The target was the ribonuclease P protein component from a hydrothermal vent metagenome.

Target sequence: MLACTNSLGVPRLGMAVPKRQLKRAVDRNRIKRLTRESFRKHQTQLRGLDVVVLVRRGIMQMDNAAVFRALDKHWNLLSKKCESLFSS

Starting minibinder: SEEEEEASNLIIAAPPPRSARRNGEPPPFQVVALGVSESDPDYRVMRIIAERARRYRAERVREAVREARAEFGEPVDYADEVGRAFIRLIRAQ

In silico complex, binder last:
């Protein structure tokens, strides 16, 4: 088990999934589930971060693998940007 | 382009490093957008809300949502949903 350098800095996830862009509950629940799953798998990378994900209608054209690839890119960019701007 | 197609999906904001959190000053959120130009209204809305949310105060998030609505008009569903997501994060502290 990896020890977190700040156990009080557990990452937190918020999601904005607009009902007017994704009108079916099954579609909203799908993207929420995929996002939570990806976030959970990257908790070490995201430690100390509070993250809000905005989901737009374009997500409907992506299969699960494409969604996970996009999320992976976002986690990597977010970690690098926060590290370069706020490192001490 | 492929970048433009991917950019329609996600905008992410995050707090600064832990050292900036001493003395209770809330860290600023950053907006990370893949393939979305800085002139895109979605990016600008997220940036406004993220900047106001940096104080971790629900009232400032609500003000930011109102400001975004006034500037960009309808549809503003994403501004409301983003605002609610930030407020949930703030309350979980």
């Amino acid at each position: 088990m990896l020890a977190c350098t700040n156990s009080l800095g557990v990452p937190r996830l918020g999601m904005a999934v607009p009902k007017r862009q994704l009108k079916r509950a099954v579609d909203r629940n799908r993207i929420k589930r995929l996002t939570r799953e990806s976030f959970r798998k990257h908790q070490t990378q995201l430690r100390g971060l509070d993250v809000v994900v905005l989901v737009r209608r374009g997500i409907m054209q992506m299969d699960n693998a494409a969604v996970f690839r996009a999320l992976d890119k976002h986690w990597n960019l977010l970690s690098k940007k926060c590290e370069s701007l706020f490192s001490s | 382009s492929e970048e433009e197609e991917e950019a329609s999906n996600l905008i992410i904001a995050a707090p600064p490093p832990r050292s900036a959190r001493r003395n209770g000053e809330p860290p600023p959120f950053q907006v990370v957008a893949l393939g979305v130009s800085e002139s895109d209204p979605d990016y600008r809305v997220m940036r406004i809300i993220a900047e106001r949310a940096r104080r971790y105060r629900a009232e400032r998030v609500r003000e930011a949502v109102r400001e975004a609505r006034a500037e960009f008009g309808e549809p503003v569903d994403y501004a409301d949903e983003v605002g609610r997501a930030f407020i949930r994060l703030i309350r979980a502290q």

However plausible, all structures and binding effects described here were computed rather than measured.

## Candidate 1: A33G

The change A33G had a strongly favorable predicted effect on binding. In a binder loop, A33 had made no lasting contact, and glycine only grazed target H74. Its neighbor L34, however, gained a backbone hydrogen bond to that histidine, so glycine's flexibility may have let the loop settle. Binder E81 and Q93 also gained hydrogen bonds to target K19 and D50, respectively. A33G was carried forward.

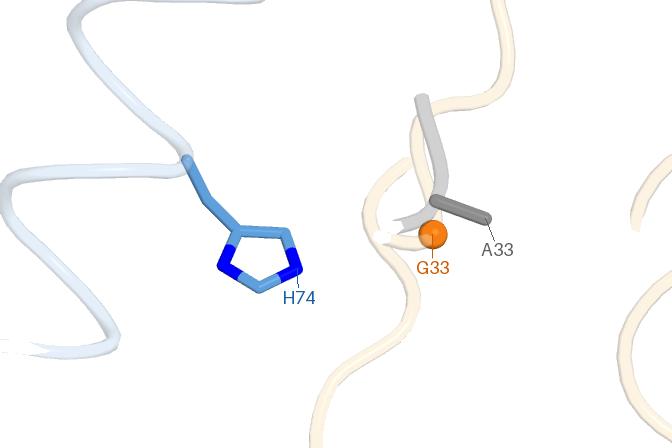
A33G beside target H74, with the old side chain in gray, the new in orange and target residues in blue. Each close-up shows one of several predicted models, with close polar atoms joined by dashes; the text goes by what most predictions agree on, which may be fewer bonds.

## Candidate 2: E6T and L89T

When E6T and L89T were assessed together, predicted binding fell far below that of the best design so far. Position 6, in the binder's first helix, traded target M62 for A70. In the fourth helix, L89 had rested against target R12, D50 and V52, whereas the shorter threonine reached only D50. Either change could have been responsible, and neither was kept.

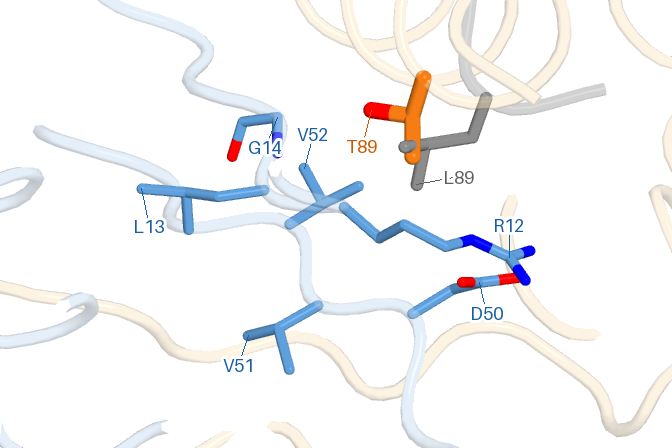
L89T with target R12, D50 and V52.

## Candidate 3: L10K

The binder was altered by L10K, and its modelled grip loosened greatly. On its first strand, L10 had nestled among target I59, A70, L71 and H74. Lysine held no stable contact, and the binder shifted, losing backbone hydrogen bonds to target R56. This largely nonpolar pocket probably could not accommodate a charge, and leucine stayed.

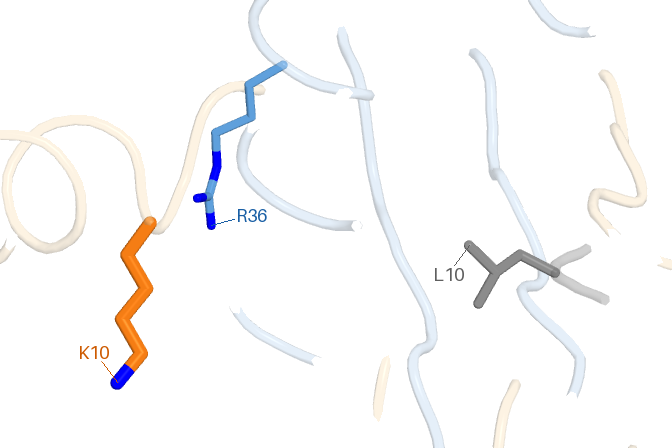
L10K near target R36, with the old binder laid onto the new pose.

## Candidate 4: D40W

D40W yielded a binder predicted to hold the target far less firmly than the best design so far. The binder's loop residue D40 had formed a salt bridge with target R56; with tryptophan, no reliable placement emerged. Exchanging the arginine's charge partner for a bulky ring was a likely cause. The change was dropped.

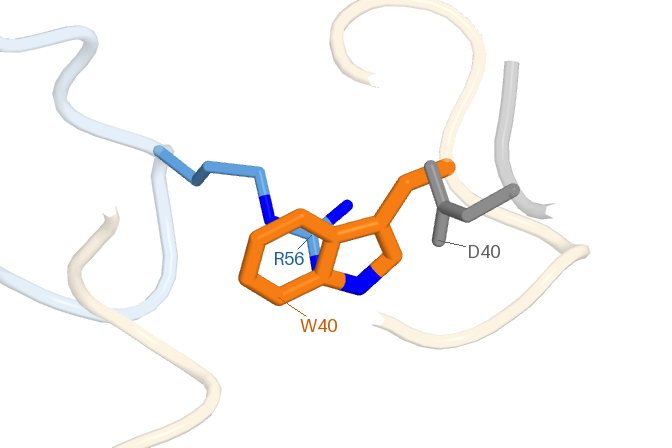
D40W beside target R56, with the variant laid onto the earlier pose.

## Candidate 5: S19A and Y78V

The variant with S19A and Y78V was expected to bind more strongly than the best design so far. Binder loop position 19 made no persistent contact in either form. On the fourth helix, Y78 had touched target P18, Q21 and L54, while valine kept only L54.

Elsewhere, binder Y56 gained a hydrogen bond to target D50 and binder I11 met target R56, while binder D77 gained contact with target P18 but lost its salt bridge to R20. The smaller valine may have let the binder reseat, although neither change was tested alone. Both were carried forward.

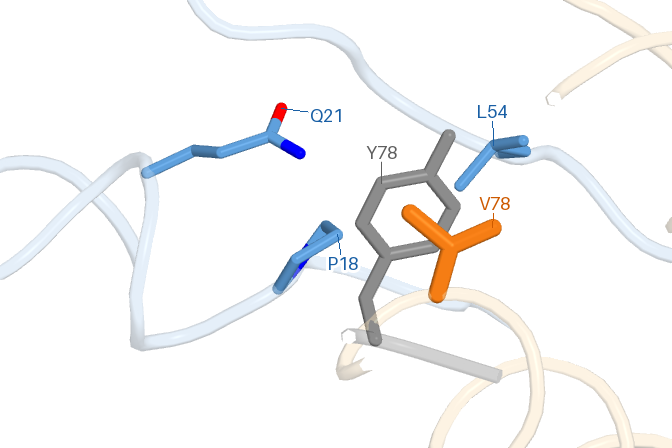
Y78V with target P18, Q21 and L54.

## Candidate 6: L10F and L89I

The predicted effect of L10F with L89I was roughly neutral. Phenylalanine occupied leucine's pocket, reaching target I31 and V55 while giving up packing against H74. Isoleucine preserved the backbone hydrogen bond to target R12 and added contact with L13 and G14. Both sites seemed to tolerate these nonpolar replacements, but the pair was not adopted.

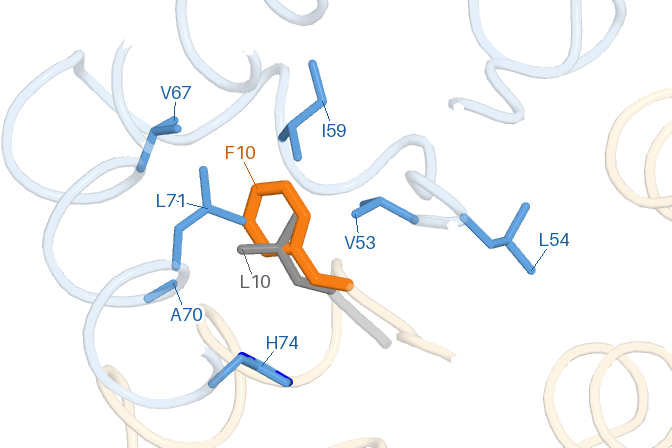
L10F among target I59, A70, L71 and H74.

## Candidate 7: A13F and V36M

Assessment of A13F with V36M gave much weaker computed binding than the best design so far. Binder strand position 13 still paired its backbone with target V52, and loop position 36 still only brushed target R56. Binder D42 lost packing against that arginine, and binder D77 lost a hydrogen bond to target K19. These modest differences did not explain so large a decline. Both changes were discarded.

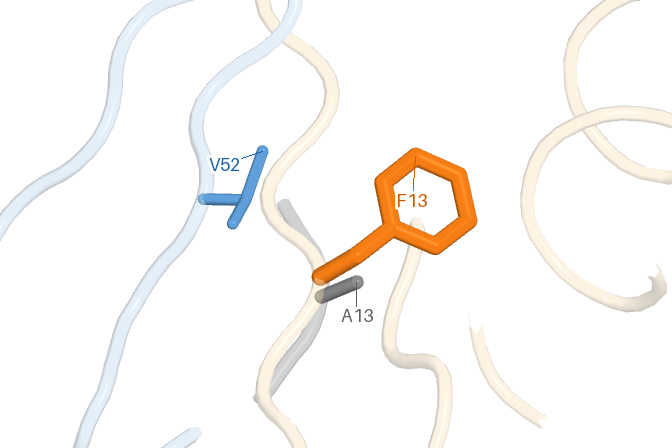
A13F beside target V52.

## Candidate 8: I12A and V32R

Altering the binder by I12A and V32R sharply loosened its predicted grip. On the first strand, I12 had lain against target V53, H74 and W75; on the second, V32 had covered target H74, L77, L78 and K81. The variant could not be placed with confidence and was set aside. Lost nonpolar bulk, a positive charge near target K81, or both may have been responsible.

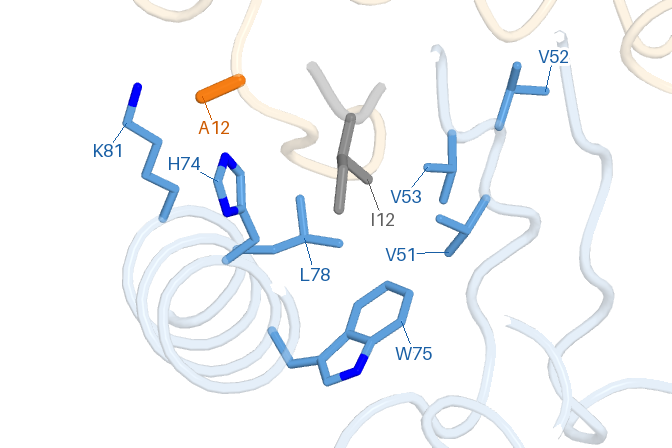
I12A with target V53, H74 and W75, the variant laid onto the earlier pose.

## Candidate 9: L34V

L34V produced a binder with a far weaker modelled hold than the best design so far. From its loop, binder L34 had reached K73, H74 and L77 on a target helix. Valine left the binding arrangement uncertain. Though also nonpolar, it is shorter and branches nearer the backbone, so it perhaps could not span the gap. Leucine was retained.

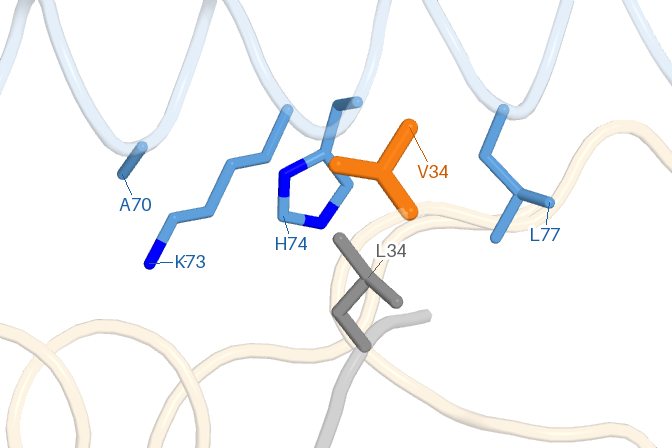
L34V with target K73, H74 and L77, the variant laid onto the earlier pose.

## Candidate 10: I12L

The I12L variant was expected to bind much more weakly than the best design so far. Isoleucine's contacts with target V53, H74 and W75 gave way to no dependable arrangement. Because leucine is the same size, shape probably mattered: isoleucine branches at its beta carbon, which generally suits strands. The change was rejected.

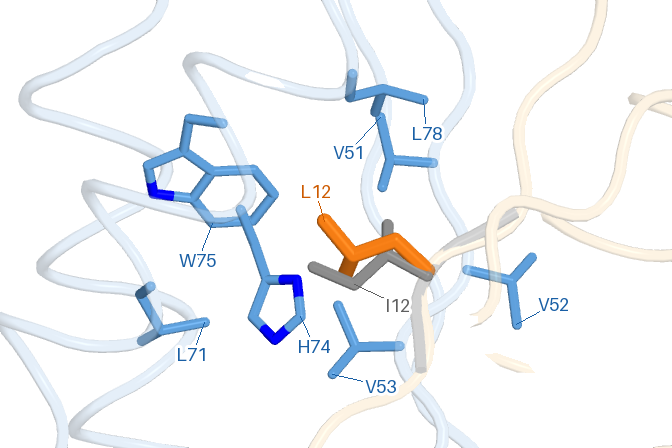
I12L among target V53, H74 and W75.

## Candidate 11: L10H and P17L

Together, L10H and P17L were strongly unfavorable for predicted binding. Binder L10 had filled the pocket by target I59 and L71, and the binder's loop residue P17 had touched target G48, L49 and F86. No convincing complex emerged. Polar histidine may have suited the pocket poorly, as lysine apparently had, but its effect was not isolated. Neither change was kept.

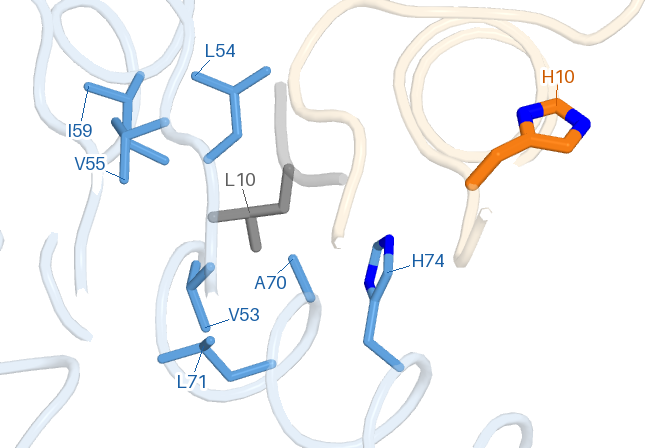
L10H with target I59, A70, L71 and H74, the variant laid onto the earlier pose.

## Candidate 12: S8E and I11L

Assessed with S8E and I11L, the binder was predicted to bind far less strongly than the best design so far. Its first-helix residue S8 had made a backbone hydrogen bond to target R56, and its strand residue I11 had paired with target L54 and leaned on L54 and R56. The binder moved, and neither replacement kept a lasting contact, suggesting disrupted strand pairing. Both were dropped.

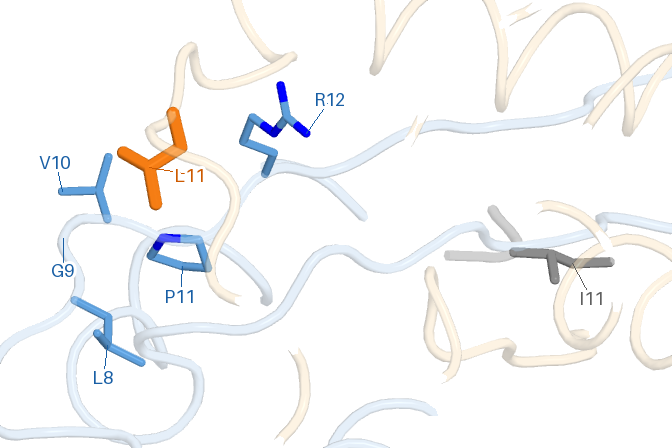
I11L near target L8 through R12, with the old binder laid onto the new pose.

## Candidate 13: V78W and A85K

The binder's fourth helix received V78W and A85K, and the computed grip slackened greatly. Tryptophan added target P18 to valine's contact with L54, while lysine kept alanine's contact with target G14 but lost V52. The binder shifted, losing hydrogen bonds to target D50 and K19. This helix face may have lacked room for the added bulk, and the pair was discarded.

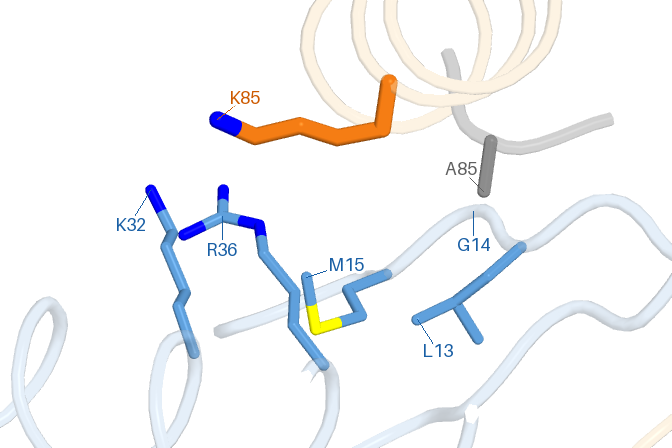
A85K near target G14, K32 and R36, with the old binder laid onto the new pose.

## Candidate 14: F86R

F86R gave a binder predicted to grip much less firmly than the best design so far. On its fourth helix, F86 had covered target V52, whereas arginine found no steady partner. The binder repositioned, gaining some contacts but losing hydrogen bonds to target D50 and K19. A charge probably suited this nonpolar spot poorly, and phenylalanine stayed.

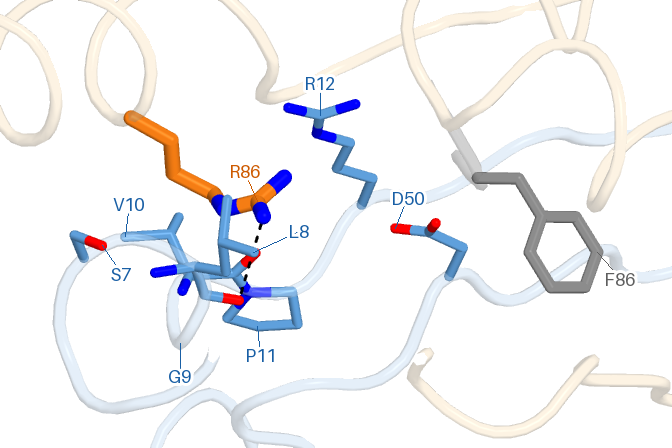
F86R near target S7 through R12 and D50, with the old binder laid onto the new pose.

## Candidate 15: P15L and P17V

With P15L and P17V, binding was expected to be stronger than in the best design so far. Binder P15, late in the first strand, had scarcely met target D50; leucine formed a backbone-to-backbone hydrogen bond with it. In the following loop, valine formed a similar bond with target G48, keeping proline's contacts with G48 and L49 but not F86.

Proline has no amide hydrogen to donate, so these replacements plausibly extended the pairing between binder and target strands. Both were carried forward, their separate contributions unknown.

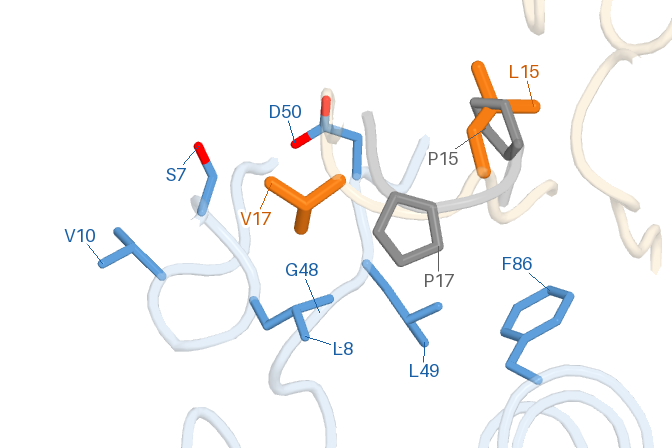
P15L and P17V with target G48, L49, D50 and F86.

## Candidate 16: L10F and D42E

L10F with D42E was about neutral for predicted binding. Phenylalanine retained leucine's contacts and again reached target I31 and V55. In the binder's second helix, glutamate kept aspartate's salt bridge to target R56 and gained a hydrogen bond to Q21, but lost packing against L54 and R56. The new contacts brought no evident advantage, and neither change was adopted.

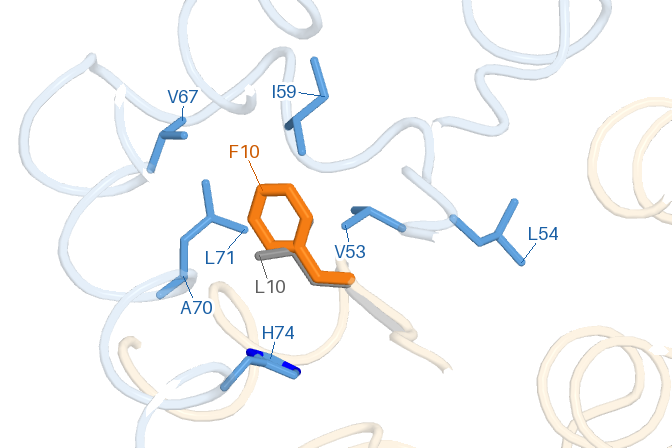
L10F among target V53, I59, A70, L71 and H74.

## Candidate 17: L10A

Changing the binder by L10A greatly weakened its modelled hold. Alanine kept none of leucine's contacts with target I59, A70, L71 and H74. The binder shifted, and its S8 and N9 lost their hydrogen bonds to the target. A methyl group was presumably too small to anchor this pocket, and leucine remained.

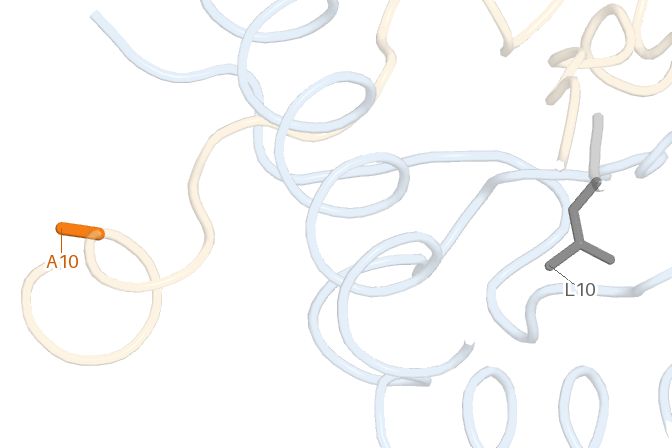
L10A with the old binder laid onto the new pose and no target residue close enough to draw.

## Candidate 18: I11L and Q30N

I11L and Q30N yielded a far weaker predicted grip than the best design so far. Binder I11 had rested on target L54 and R56, and Q30, on the binder's second strand, on target K81, C82 and L85. The variant had no trustworthy placement and was rejected. Altered branching or asparagine's shorter reach could have mattered; I11L fared poorly in both of its pairings but was never tested alone.

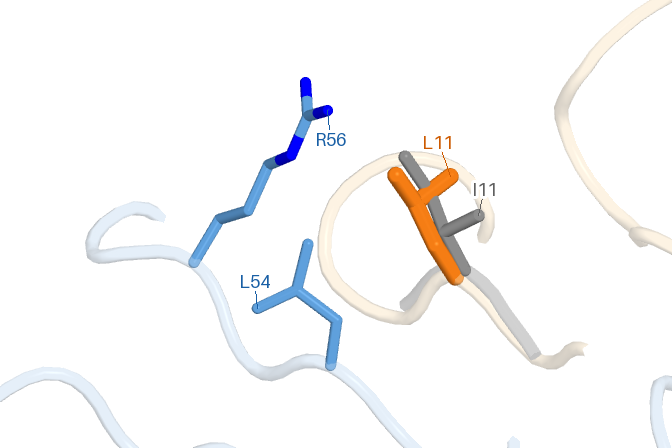
I11L beside target L54 and R56.

## The final design

Candidate 15 was the best overall. It carried A33G, S19A, Y78V, P15L and P17V, and was predicted to bind far better than the starting design, with a confidently modelled interface.

Final sequence: SEEEEEASNLIIAALPVRAARRNGEPPPFQVVGLGVSESDPDYRVMRIIAERARRYRAERVREAVREARAEFGEPVDVADEVGRAFIRLIRAQ

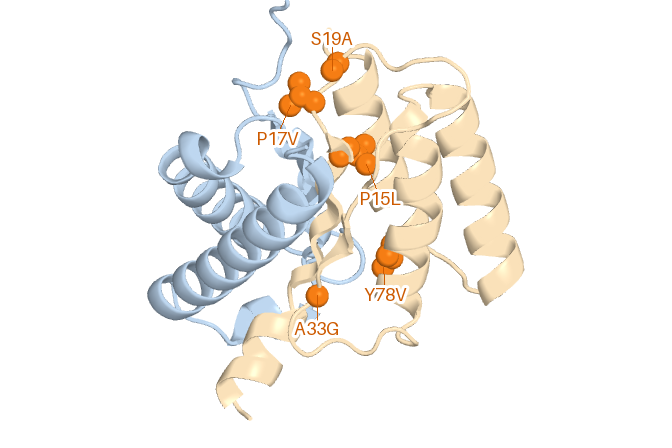
The final complex, with the target pale blue, the binder pale orange and side chains that differ from the start as orange spheres.

## What this target wants from a binder

The predictions favored a binder strand paired with target L54, V52 and D50 and continuing to G48, with leucine and valine in place of prolines at binder positions 15 and 17. Binder position 10 needed a large nonpolar side chain, leucine or phenylalanine rather than alanine or lysine, for the pocket by target I59 and L71. Against the target helix around H74, the binder did best with isoleucine at 12, glycine at 33 and leucine at 34.

The preferred binder also offered acidic residues at 40 and 42 to target R56. Its fourth helix presented compact V78 and A85 and larger nonpolar F86 and L89 to the target's sheet. The predictions argued against charges at nonpolar contacts, against even conservative swaps at binder I12 and L34, and, less certainly because those changes came in pairs, against leucine at binder position 11 or added bulk at 78 and 85.